Student: The target is a HIRAN domain-containing protein from an unclassified Thiomicrorhabdus, possibly just one domain of it, and the binder is a 78-residue minibinder.

Target: MKRLISFPIKGTFYYSAFLAMQENLISKNTPLIFKLEPDNRYDKNAIQIWLPTTDSSSELGLLLGYVPRSLSKKLNFLFSHNLITDIHVIHCAQQGKLIEVDCQITVNQAWQHYLLLVIQSQWITKWHKLNRLTQRLFGKNKTHR

Starting binder: MDEERRKEILEKMAFYLLRARMSGANRDRVKAILASGEGLEELKSIPDYAREPPSTEPPTAGEINKLNVVRYFLKKLQ

What is the site like?

Tutor: It combines helical residues such as S16, L19 and E23, strand residues such as Q48, W50 and L63, and nearby loops. The binder meets it mainly through helix 4. Every structure and binding effect here is computed, not measured.

Student: What does the first trial, F15Y, K44E, P47V and Y72F, do?

Tutor: Predicted affinity rises, and this becomes the baseline. Only position 72 touches the target. Phenylalanine gives up tyrosine's hydrogen bond to target E23 but still lies against E23 and L25. The hydroxyl seems dispensable, though the other mutations may contribute to the gain.

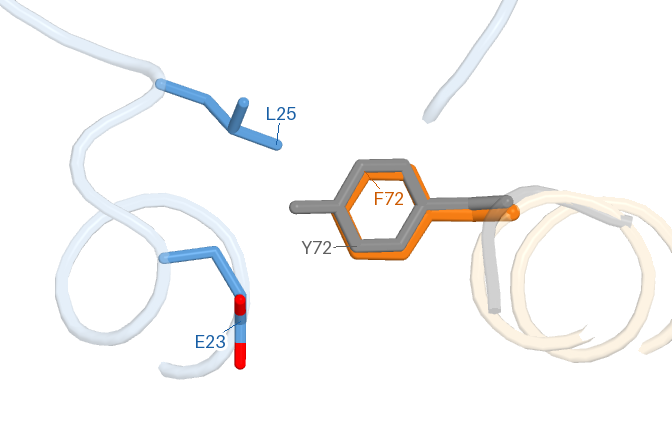
Y72F beside target E23 and L25, with the old side chain gray, the new one orange and target residues blue. Here and below, any dashes link polar atoms that lie close in one sampled model; a bond that most other predictions lack is treated as absent in the text.

Student: How about K12S, A61V, I64F and R71F?

Tutor: The modelled interface deteriorates sharply. In helix 4, V61 still meets target Q48, and F64 adds target L60 to its W50 contact. But F71 loses arginine's salt bridge to target E59, and S12 loses a faint touch on Q22 and E23. Lost charges or added bulk could be responsible.

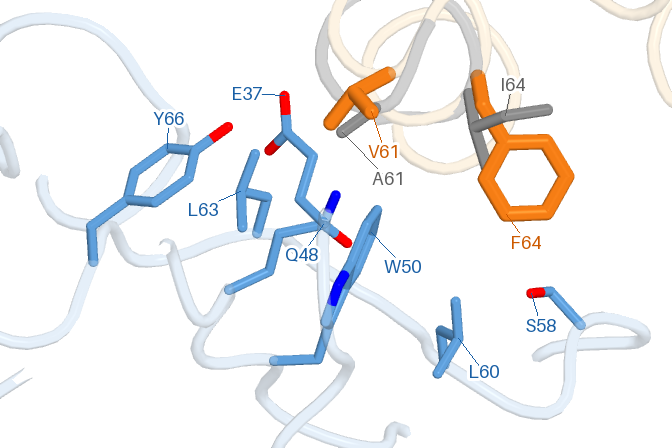
A61V and I64F with target Q48, W50 and L60.

Student: And V30A, P53A, P59L and V69A?

Tutor: This variant outperforms in silico and is carried forward. In helix 4, V69 rests on target L19, whereas A69 only grazes S16, L19 and L62. Binder Y16 and F72 now reach L19, and F73 reaches target E23. The smaller residue may let its neighbours settle closer, but the other three mutations, away from the target, could also matter.

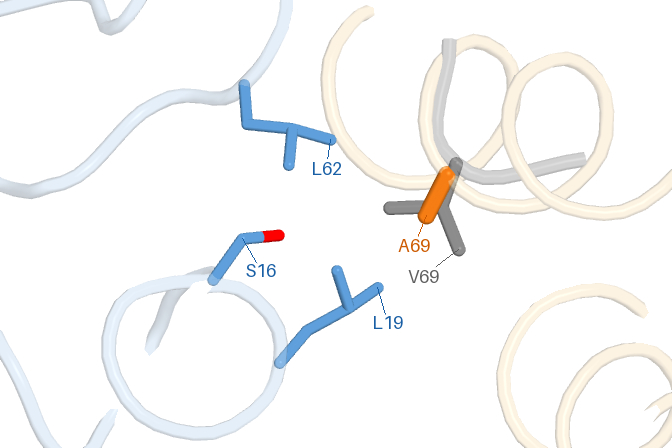
V69A near target S16, L19 and L62.

Student: What comes of D2T, T56D, E57D and F73L?

Tutor: The result is superior by the score and becomes the baseline. L73 in helix 4 keeps the hydrophobic contact with target L19 but drops E23, and binder F72 leaves L19. The three loop mutations make no lasting target contact, so the contacts do not explain the gain.

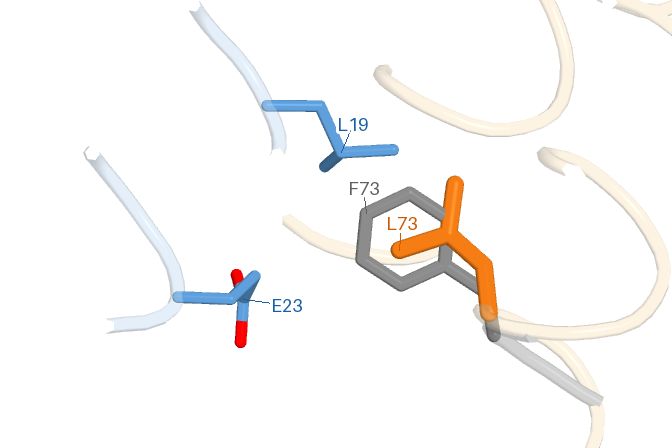
F73L with target L19 and E23.

Student: What about R5Q, K12R, R51E and A61S?

Tutor: Predicted affinity falls steeply. In helix 1, Q5 loses the salt bridge to target E23, while R12 keeps its own but lacks lysine's hydrogen bond to Q22. In helix 3, E51 trades a salt bridge with target E59 for a hydrogen bond to S57. S61 hydrogen-bonds to target Q48 and touches W50, which binder I64 leaves. Removing positive charge near acidic residues is a plausible cost.

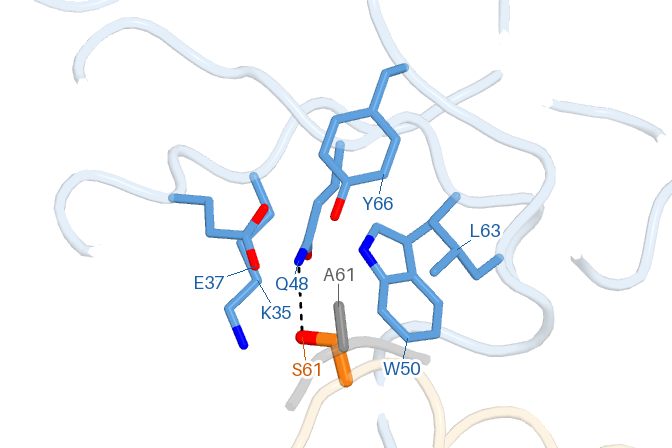
A61S with target Q48 and W50.

Student: And R5L, K12L, R51E and A61Q?

Tutor: They are predicted to be severely damaging, and the binder cannot be placed reliably. The baseline's salt bridges from R5 and K12 to target E23, and from R51 to E59, all need a positive charge that these replacements lack. Glutamine may also crowd target Q48.

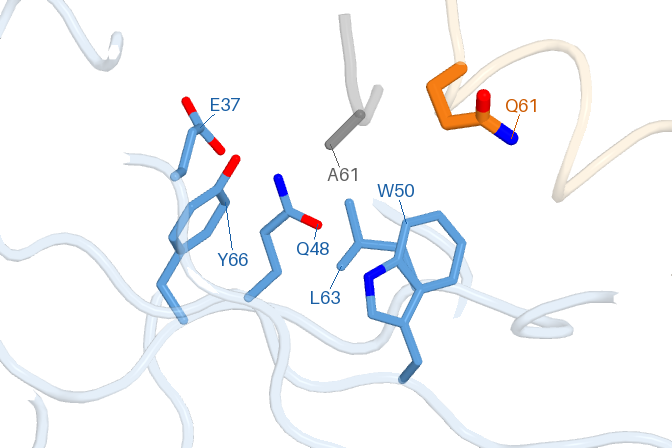
A61Q, laid onto the earlier design's pose, near target Q48 and W50.

Student: How do N65M, L67R, N68Q and L73F fare?

Tutor: They underperform badly in silico, leaving the binding arrangement uncertain. In the baseline's helix 4, N65 hydrogen-bonds to target S16 and the L63 backbone, and N68 to the G61 backbone. Methionine lacks the amide and glutamine extends it, so both could disrupt those bonds. L67 has no lasting contact to lose, and L73F restores an earlier residue.

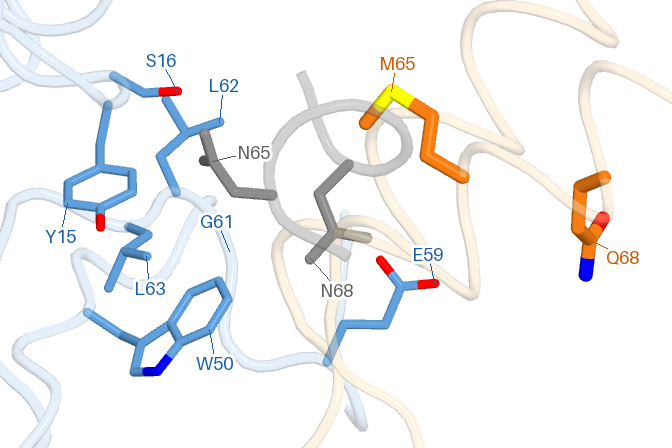
N65M and N68Q, laid onto the earlier design's pose, near target S16, G61 and L63.

Student: What happens with E11R, R29E, D57Y and N65A?

Tutor: The variant is far inferior by the score, with no trustworthy placement. Of the replaced residues, only N65 engages the target. Alanine cannot make its side-chain hydrogen bonds and offers less surface to target W50 and L63, making it the likeliest cause.

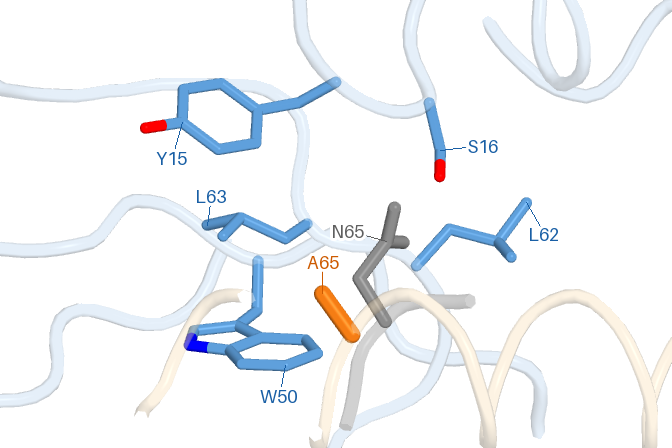
N65A near target S16, W50 and L63.

Student: What of R5K, G62M, A69V and L73F?

Tutor: Predicted affinity falls. In helix 4, M62 meets target Y15, V69 meets L19 and L62, and F73 stays on L19. Binder R71 gains a salt bridge to target E59, and K75 touches T54. Yet helix 1 loses contacts: position 5 with target E23, K12 with Q22, and Y16 with L19. Extra bulk on helix 4 may hold helix 1 away.

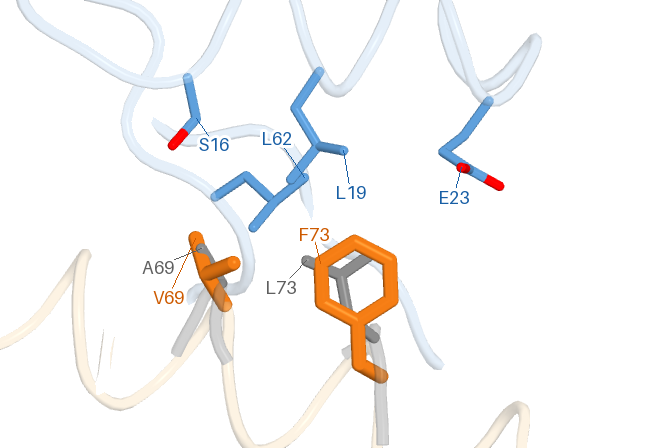
A69V and L73F with target L19, E23 and L62.

Student: And Y16W, A61T, N65Y and F72M?

Tutor: The modelled interface deteriorates greatly. Y65 lies against target Y15, W50 and L63 but loses asparagine's hydrogen bonds, and binder I64 leaves W50. W16 adds target S16, T61 hydrogen-bonds to Q48, and M72 exchanges E23 for L19. These and other new contacts apparently fail to compensate.

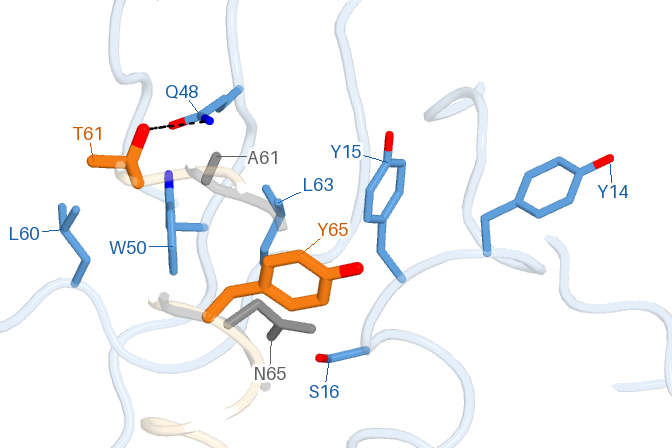
N65Y and A61T with target Y15, S16, Q48, W50 and L63.

Student: What do T2E, E38G, N65S and L67R give?

Tutor: A large drop in predicted affinity. Yet S65 keeps asparagine's hydrogen bonds and packing partners, binder A61 gains target W50, and the other mutated positions stay clear of the target. The contacts leave this loss unexplained.

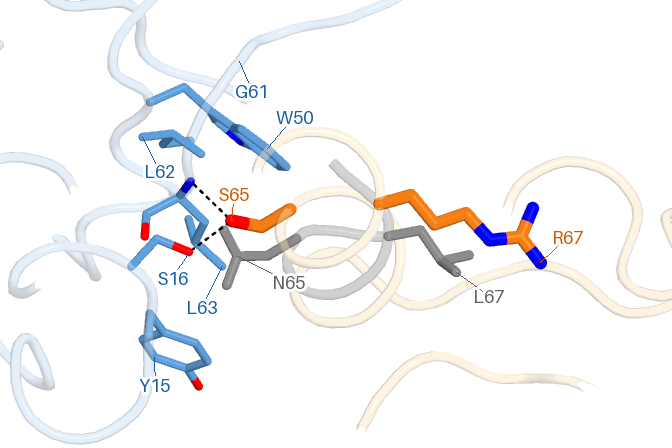
N65S and L67R near target S16, W50 and L63.

Student: How about K7R, E38D, N65A and A69I?

Tutor: This set underperforms heavily in silico, and its position on the target is unresolved. The first two mutations are conservative and outside the interface. Alanine again removes the N65 amide, while isoleucine might crowd target L19 and L62, which A69 only brushes.

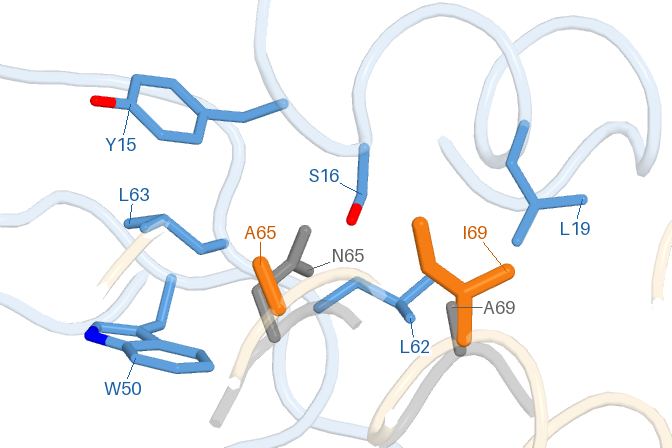
N65A and A69I near target S16, L19, L62 and L63.

Student: And Y16T, A61K, G62A and A69V?

Tutor: They are predicted to be highly damaging, with no dependable model of the complex. Threonine shortens the side chain that reaches target L19. The others enlarge small helix 4 residues facing target Q48, Y15 and L19, so crowding is possible.

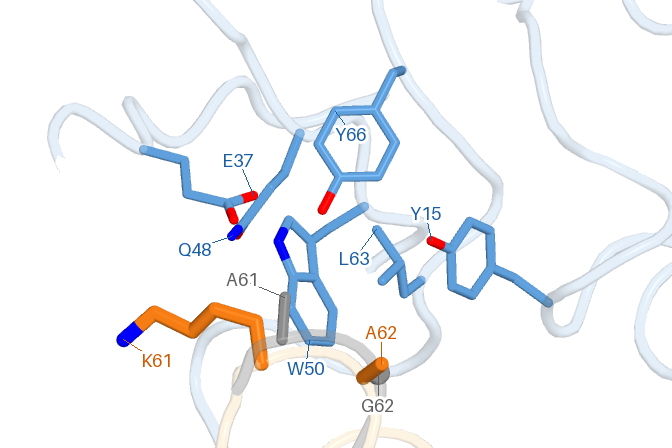
A61K and G62A near target Y15, Q48 and L63.

Student: What about R19K, L34V, R51L and R71Y?

Tutor: They are predicted to be tolerated, with about the same result, and the baseline stays. L51 loses the salt bridge to target E59, while Y71 rests against target D55 and S56, where arginine only skims D55. Either that bridge matters little or tyrosine offsets its loss. Binder positions 19 and 34 remain outside the interface.

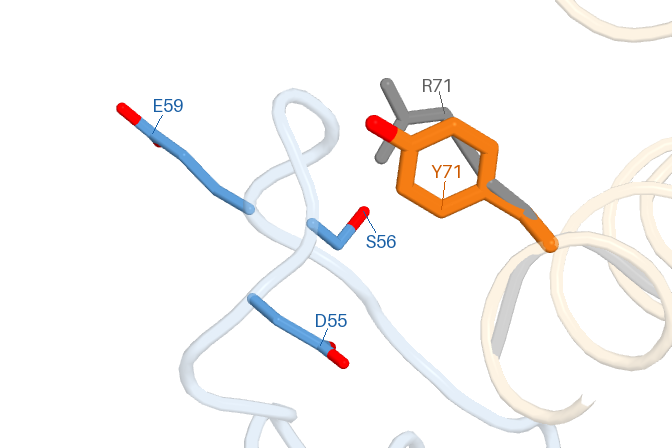
R71Y with target D55, S56 and E59.

Student: How do K12L, N68W, L73Y and K75R do?

Tutor: Predicted affinity falls drastically, and no reliable placement emerges. Leucine cannot reproduce K12's polar bonds to target Q22 and E23, and tryptophan may be too large beside target G61. Y73 and R75 also enlarge side chains facing target L19 and D55, so the cause is not isolated.

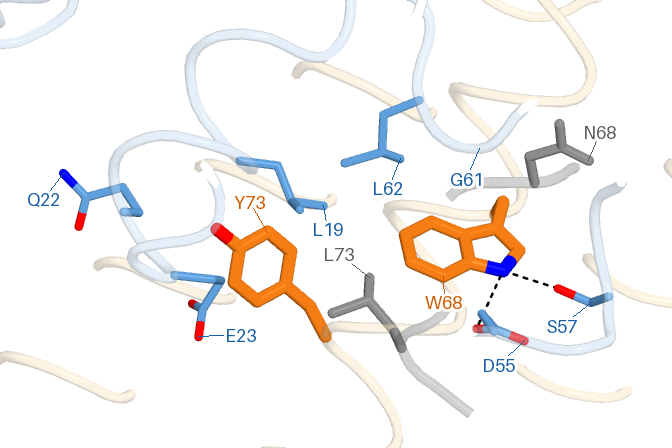
N68W and L73Y, laid onto the earlier design's pose, near target L19, E23 and G61.

Student: And Y16I, N68L, R71K and F72L?

Tutor: The variant is inferior by the score. L68 touches target W50 and G61 but loses the backbone hydrogen bond. L72 keeps target T53 and trades E23 and L25 for L62, I16 scarcely reaches L19, and K71 loses its faint D55 contact. Binder I64 also leaves W50, though K76 settles against target E23. The lost amide and aromatic rings may all contribute.

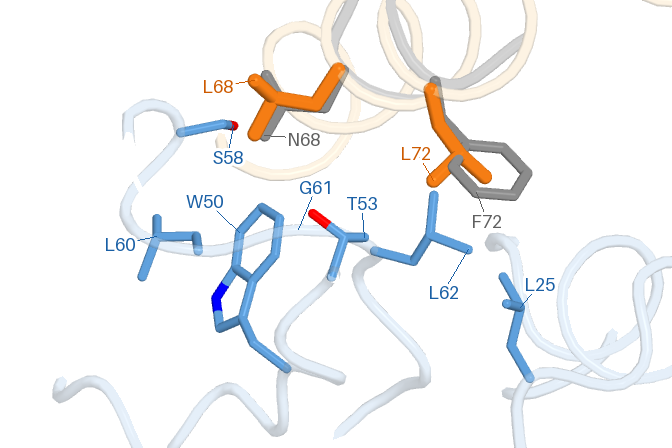
F72L and N68L with target L25, W50, T53, G61 and L62.

Student: Which design is best overall?

Tutor: The one from the fourth trial, which also carries the mutations of the first and third. It is far superior to the start by the score, and its predicted interface is confident.

Final binder: MTEERRKEILEKMAYYLLRARMSGANRDRAKAILASGEGLEELESIVDYAREAPSDDPLTAGEINKLNAVRFLLKKLQ

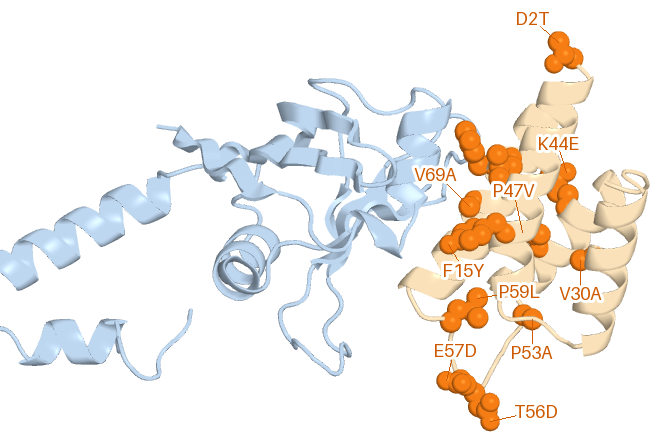
The final complex, with the target pale blue, the binder pale orange and side chains that differ from the start as orange spheres.

Student: So what does this target want from a binder?

Tutor: Mutations come in groups, so single-position lessons are inferences. The predictions favor short amides on helix 4: N65 for target S16 and the L63 backbone, and N68 for the G61 backbone. Around them they favor hydrophobic packing, with I64 on target W50, F72 on L25 and T53, and L73 and binder Y16 on L19. They also favor small residues at binder positions 61, 62 and 69, and positive R5, K12 and K76 around target E23. Positions 51 and 71 look more flexible.

The predictions argue against replacing N65, N68 or K12, enlarging A61, or stripping positive charge from around target E23. Variants that add contacts while giving up these features fare worse in silico.